# Mutating a minibinder against the quinol monooxygenase YgiN

The surface this binder covers has two parts: a β-strand near the target's C-terminus and a helical patch beside it. The target is the quinol monooxygenase YgiN from Alphaproteobacteria, and the binder is an 88-residue miniprotein. The structures and binding effects described here may be plausible, but all are computed rather than measured.

Target sequence: MYAVCVKFEIAAGQMAAFLPLVRTNAAASVRDEVGCHRFDVLTDATKPGQVFLYELYDDCAAFDVHLTTPHFHVFDDATNAMIVGKHLDLWDTVTP

Starting binder: ELVIDLEAEGYLVELEEEDKYVVAYKEGDRKIFEIFNKDGNSIMEMGMSQELTEEEFKDRFVKFIDIYFPKNKKVKEEVKKKKFKIKR

This is the structural model for those sequences.
């Protein structure tokens, strides 16, 4: 499997608006993408303004498909102005 | 103009309609694709730790641009290695 780790840095005052949007994208990804197996949304009280995503896909091509989906584009369009930083880390091997 | 203050060798593409610079470079074990706005601020970084041939690295970079900027067609023909500096 292919792992995608995402760290968002969210603009001050935008977390309450951001979280429902990313949760909707996460649910749609697992529901509607045959190649998406997991999409966790993580927060930590000691890390205000940060959201971490743990995503599992079949392979790199399945992640490329995710980036073309309507639910991703809706999320991306709605949240682009809320995000002050986005860091992805991609892993091609997952050993359960 | 873009001020980049990291000495690197890789690929740099200017996307004029998007007002973005998109770069690919290697840093230690990591292969990095990065998007900068016109002010030189990094807005997205994507790191990969797997071993890639030079051909695989270039092909993944072209694909990254196609996915994130699907309306930009001219980039695919002239992706050449060059030396550049990225500000940190």
């Amino acid at each position: 499997m292919y792992a995608v780790c995402v760290k968002f840095e969210i603009a001050a005052g935008q977390m309450a608006a951001f979280l429902p949007l990313v949760r909707t994208n996460a649910a749609a990804s697992v529901r509607d993408e045959v190649g998406c197996h997991r999409f966790d949304v993580l927060t930590d009280a000691t890390k205000p303004g940060q959201v971490f995503l743990y995503e599992l896909y079949d392979d790199c091509a399945a992640f490329d498909v995710h980036l073309t989906t309507p639910h991703f584009h809706v999320f991306d369009d709605a949240t682009n102005a809320m995000i002050v930083g986005k860091h992805l880390d991609l892993w091609d091997t997952v050993t359960p | 103009e873009l001020v980049i203050d990291l000495e690197a060798e890789g690929y740099l593409v200017e996307l004029e309609e998007e007002d973005k610079y998109v770069v690919a470079y290697k840093e230690g074990d990591r292969k990095i694709f990065e998007i900068f706005n016109k002010d030189g601020n990094s807005i997205m970084e994507m790191g990969m730790s797997q071993e890639l041939t030079e051909e695989e690295f270039k092909d993944r970079f072209v694909k990254f641009i196609d996915i994130y900027f699907p309306k930009n067609k001219k980039v695919k023909e002239e992706v050449k290695k060059k030396k550049f500096k990225i500000k940190r």

At the start, the binder's fifth strand pairs with the target strand, with backbone hydrogen bonds from E45 and G47 to target K86, L88 and L90. The binder's helix rests K63, I67 and Y68 against the patch around target D64 and L67. Below, target residues are always labelled as such, and each mutant is compared with the working design, meaning the best one so far.

## R30E/K63M

When R30E/K63M is introduced into the starting binder, predicted binding is weakened. R30, on the fourth strand, only grazes target L88 and D89, while K63 packs against target D64 and forms a salt bridge with it. The mutant cannot be placed reliably on the target. Losing the bridge could hurt, as could putting a negative charge near target D89. Neither mutation is kept.

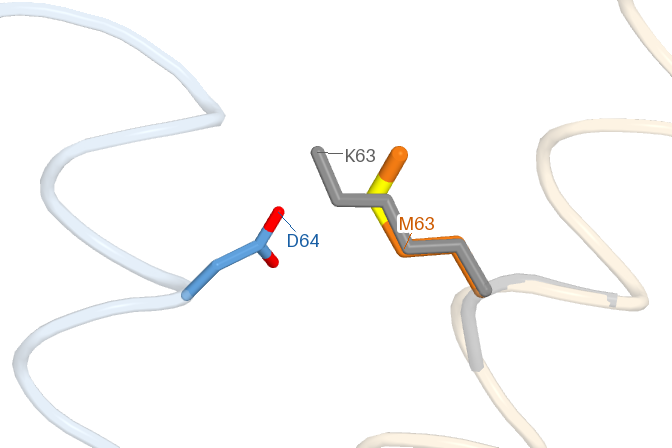
K63M near target D64, overlaid on the earlier pose, with the old side chain gray, the new one orange and the target residue blue. The close-ups each come from a single predicted structure, whose polar contacts are dashed; the text counts only contacts that most of the models share.

## I67F/Y68V

Under I67F/Y68V, the computed affinity moves downward. Both original helix residues lean on target L67, and I67 also meets target D64. Enlarging one and shrinking the other may spoil that fit, but there is no dependable model of the complex to check. The starting design stays.

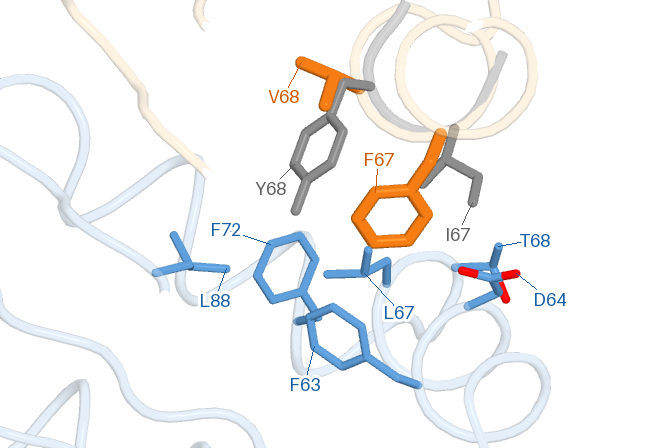
I67F/Y68V overlaid on the earlier pose, among target F63, D64, L67, T68, F72 and L88.

## I43L/G47A

Here's what I43L/G47A does to this binder: it raises predicted affinity. Both positions lie on the pairing strand. I43 only brushes target G85 and K86, whereas L43 makes a backbone hydrogen bond with target K86. A47 keeps the bonds to target L88 and L90, and nearby S49 gains one to target L90.

The pairing thus lengthens at both ends. Alanine is less flexible than glycine and may steady the strand, although the two mutations' effects cannot be separated. Both enter the working design.

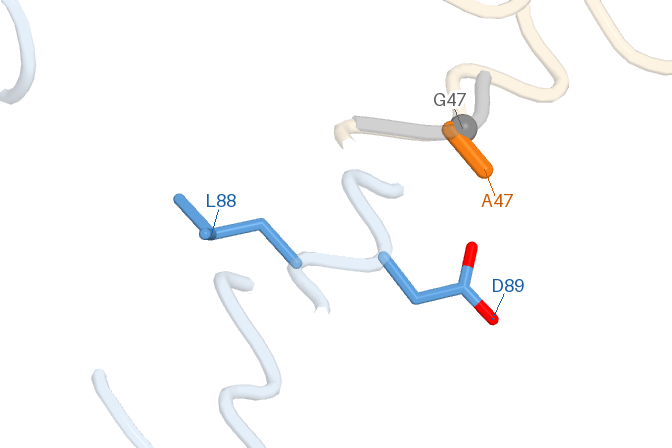
G47A beside target L88 and D89.

## E45Q

When E45Q goes into the working design, modelled binding is left essentially unchanged. Glutamine keeps the backbone bonds to target K86 and L88 and adds packing against target H87, while R30 gains a salt bridge with target D89. Backbone pairing needs no side-chain charge, which may explain the tolerance. E45 stays.

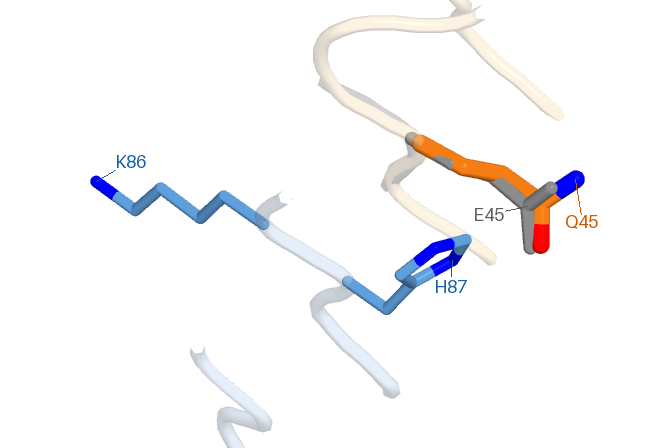
E45Q beside target K86 and H87.

## L43W/E45Q

Under L43W/E45Q, expected affinity falls. W43 loses the backbone bond to target K86 and merely skims that residue and target N80, while M46 comes away from target L90. New contacts do not compensate: Q45 packs and hydrogen-bonds with target H87, Y68 reaches target F72 and K86, and R30 bridges to target D89. Since E45Q alone is neutral, the bulky tryptophan is the likelier cause. The pair is dropped.

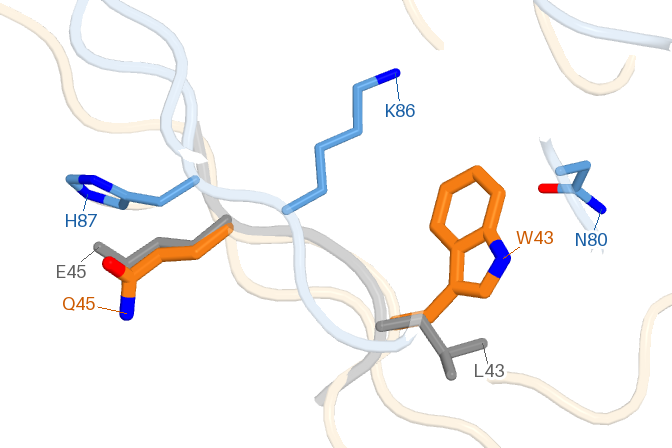
L43W/E45Q with target N80, K86 and H87.

## Q50H/R60Y

Here's what Q50H/R60Y does: it sharply lowers predicted affinity. Q50, in the loop after the pairing strand, lies against target D92, and R60, on the helix, sits at the fringe of target C60. Rings may fit poorly where these flexible polar side chains sit, but the mutant has no trustworthy bound arrangement and is set aside.

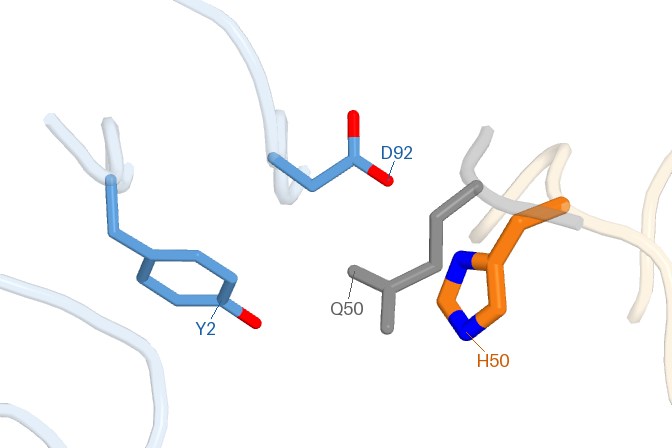
Q50H near target Y2 and D92.

## S42N/A47V

With S42N/A47V introduced, computed binding stays about the same. Loop position 42 hardly reaches target V84 with either residue, and V47 makes the same backbone bonds as alanine. E45 gains packing against target H87, while S49 loses its bond to target L90 and its contact with target W91. These changes may offset each other, and the working design stays as it is.

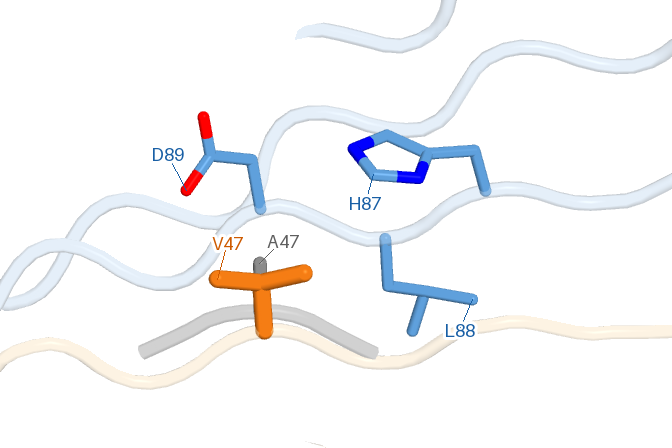
A47V beside target H87, L88 and D89.

## Q50M/R60L

Under Q50M/R60L, modelled affinity drops steeply. Hydrophobic side chains replace the glutamine against target D92 and the arginine near target C60, and no convincing complex emerges. Aromatic and aliphatic pairs both fare badly, which suggests that at least one of these positions needs its polar group. Q50 and R60 remain.

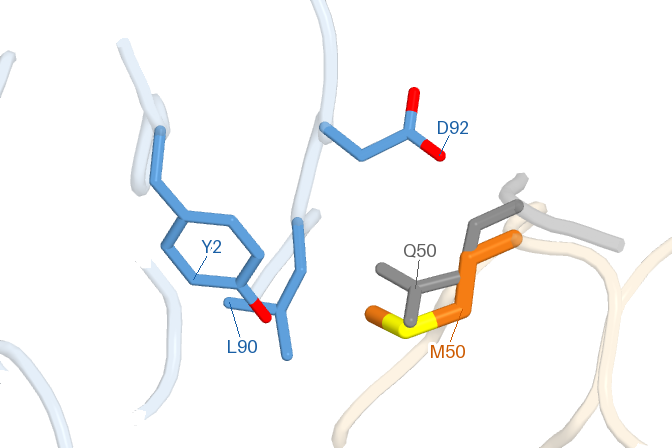
Q50M with target Y2, L90 and D92.

## K63F

Here's what K63F does to this binder: it raises computed affinity. The salt bridge with target D64 gives way to a phenyl ring packed against the same residue, and neighbouring F64 gains contact with target L67. An exposed salt bridge is often worth little because water competes for both charges, so closer helix packing plausibly outweighs it. K63F is carried forward.

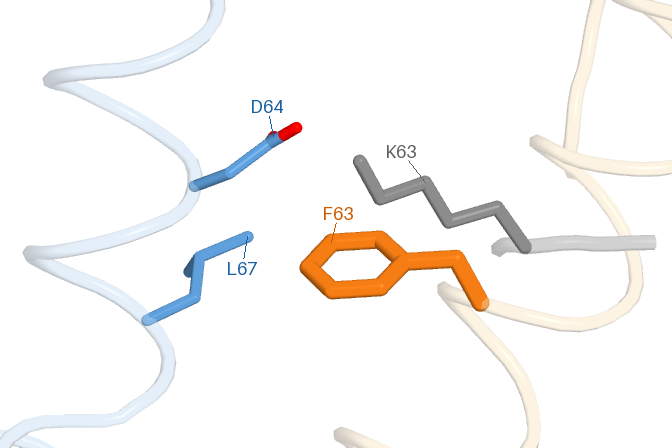
K63F beside target D64 and L67.

## L43D

When L43D is introduced, predicted binding is weakened. Aspartate keeps the backbone bond to target K86, and R30 gains a hydrogen bond to the backbone of target L90, so the contacts do not explain the loss. Aspartate's low preference for β-strands may contribute. L43 stays.

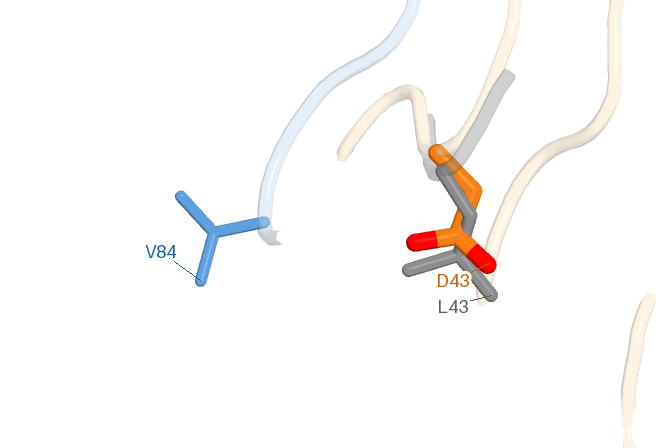
L43D near target V84.

## M48A/Y68H

Under M48A/Y68H, expected affinity moves far downward. On the strand, A48 still touches target L90 but offers much less surface than methionine. On the helix, Y68 rests against target F72, whereas H68 finds no lasting partner, and F64 loses target L67. Thinner hydrophobic packing in either place could be responsible, and both mutations are discarded.

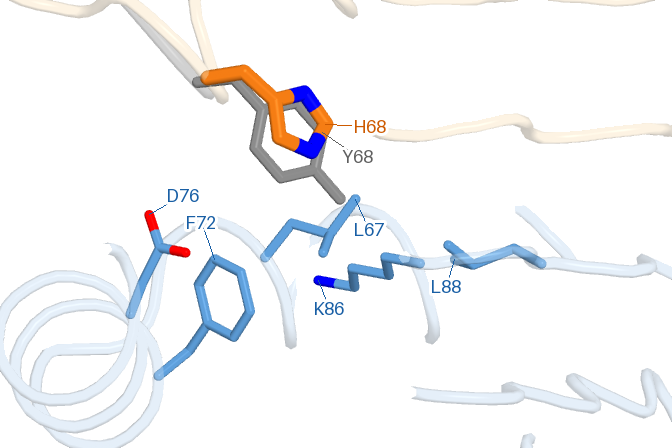
Y68H with target L67, F72, D76, K86 and L88.

## F63Y/F64H

Here's what F63Y/F64H does: it greatly lowers modelled affinity. The binder's two phenylalanines cover target D64 and L67 respectively, and their replacements leave the binding position uncertain. Both new rings carry polar groups, which may be costly to bury here. The phenylalanines are retained.

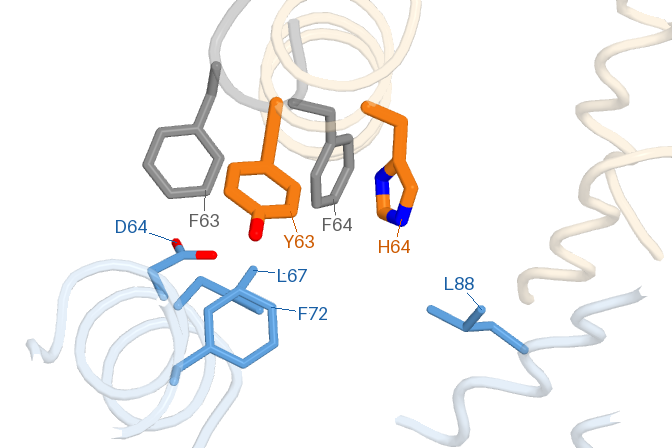
F63Y/F64H with target D64, L67, F72 and L88.

## A47W/M48H

When A47W/M48H enters the working design, computed binding is much weaker. W47 keeps the backbone bonds and adds packing against target H87 and D89. H48 stays on target L90 and adds a hydrogen bond to target D92. Elsewhere, E45 meets target H87, and F64 meets target F63 and L90.

These gains do not account for the result. Strain from tryptophan or the loss of methionine's flexible, nonpolar chain might. The mutant is not kept.

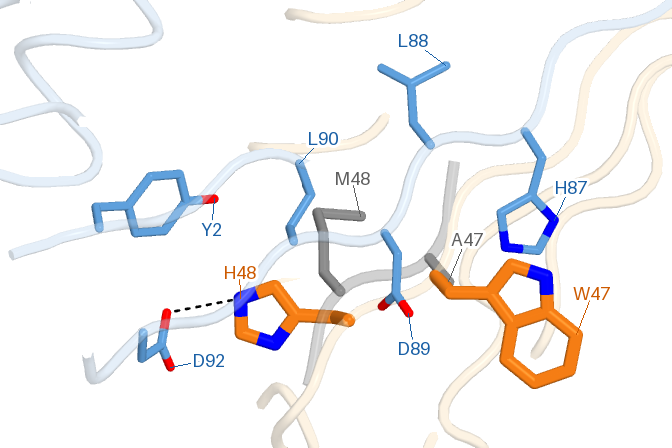
A47W/M48H among target Y2, H87, L88, D89, L90 and D92.

## L43Y/F63K

Under L43Y/F63K, predicted affinity falls a long way. L43 pairs with target K86 and the binder's F63 lies against target D64, but the mutant has no reliable placement. Restoring lysine undoes an earlier gain, and tyrosine may suit position 43 as poorly as tryptophan seems to. Neither is adopted.

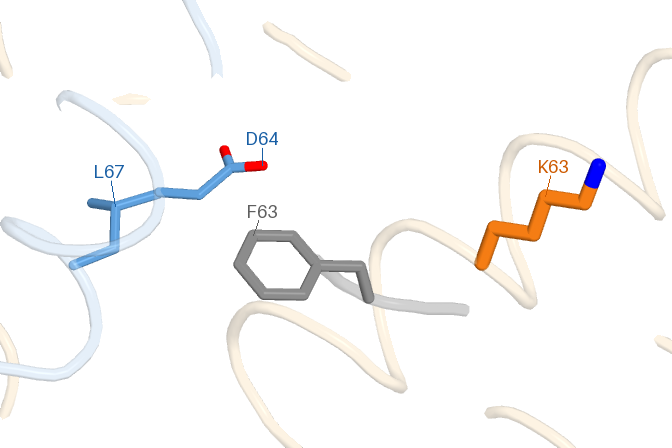
F63K overlaid on the earlier pose, beside target D64 and L67.

## R60G

Here's what R60G does on its own: it severely lowers expected affinity. In the current working design, R60 forms a salt bridge with target D64, the former partner of K63. Glycine removes that charge and tends to destabilize helices, and either effect could explain why no well-defined complex is found. R60 stays.

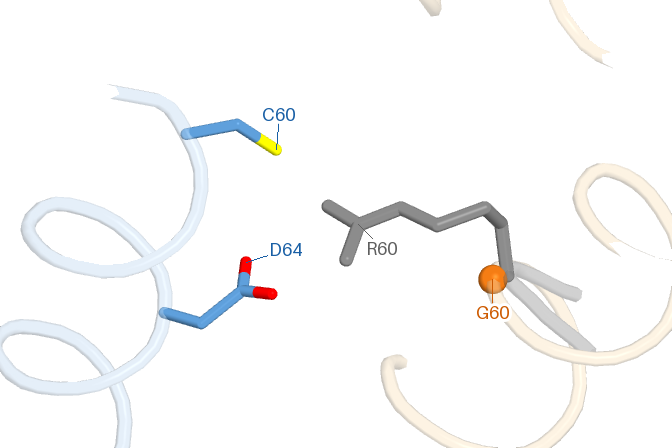
R60G overlaid on the earlier pose, near target C60 and D64.

## L6K/I67V

When L6K/I67V is introduced, modelled binding is improved. Position 6, on the first strand, has no persistent target contact before or after. V67 keeps isoleucine's contact with target L67, while the binder's F63 gains target T68 and F64 leaves target L67. The smaller valine may let the helix settle differently, though an indirect contribution from K6 cannot be excluded. Both are carried forward.

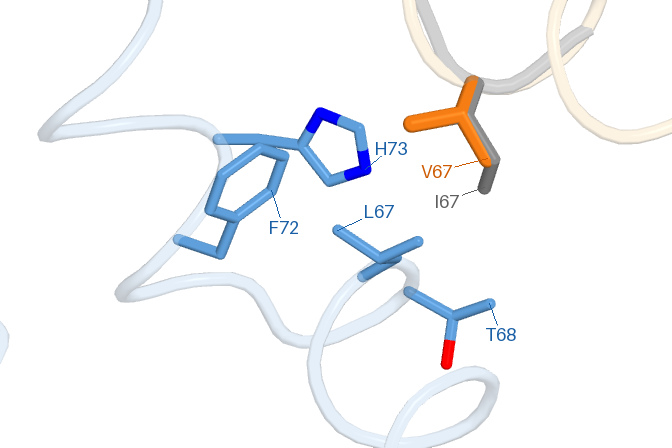
I67V with target L67, T68, F72 and H73.

## M44E/E45I

Under M44E/E45I, computed affinity moves downward. Like methionine, E44 lies against target K86 and L88, and it adds a salt bridge to that lysine. I45 keeps the backbone bonds and picks up target H87, but Y68 loses target F72. That loss, or the cost of holding a charge against target L88, may outweigh the new bridge. The pair is dropped.

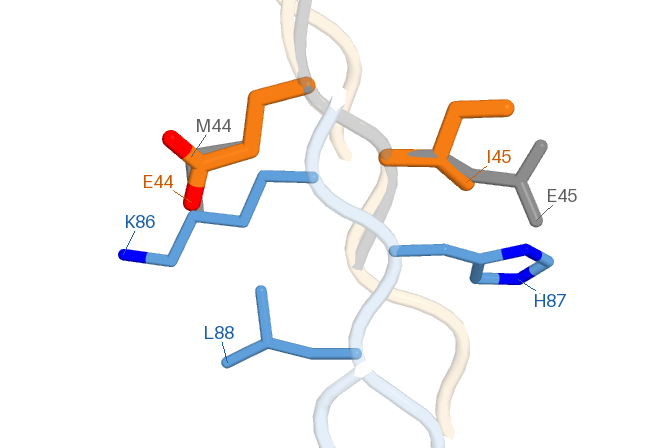
M44E/E45I beside target K86, H87 and L88.

## What this target wants from a binder

The best design carries L6K/I43L/G47A/K63F/I67V. It is predicted to bind far better than the start, with a confidently modelled interface.

Final binder: ELVIDKEAEGYLVELEEEDKYVVAYKEGDRKIFEIFNKDGNSLMEMAMSQELTEEEFKDRFVFFIDVYFPKNKKVKEEVKKKKFKIKR

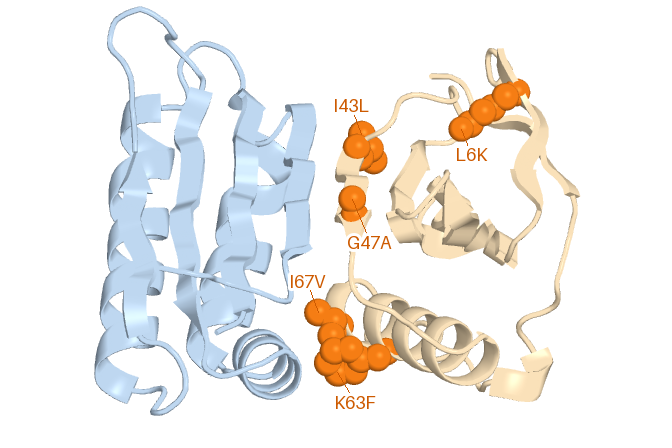
The final complex, with the target pale blue, the binder pale orange and the side chains that differ from the start as orange spheres.

The predictions favor a long strand pairing, with the backbones of binder L43, E45, A47 and S49 bonded to target K86, L88 and L90. Methionines at 44, 46 and 48 cover the two target leucines, and mutants that put a charged residue at 44 or a small or polar one at 48 fare worse. Leucine is preferred over aspartate at 43, and probably over aromatics. Glutamine is tolerated at 45, and alanine or valine looks safer than tryptophan at 47.

On the binder's helix, the favored set is F63 against target D64, L67 and T68, a compact V67 against target L67, and Y68 against target F72, with F64 retained alongside. Two polar residues complete the interface: R60 bridges to target D64, and Q50 hydrogen-bonds to target Y2 while touching target D92. Of those two, only R60 is tested alone.

The predictions argue against removing that arginine, making the helix's aromatic face more polar, or choosing a mutation simply because it adds contacts. Several mutants gain contacts and are still expected to bind more weakly.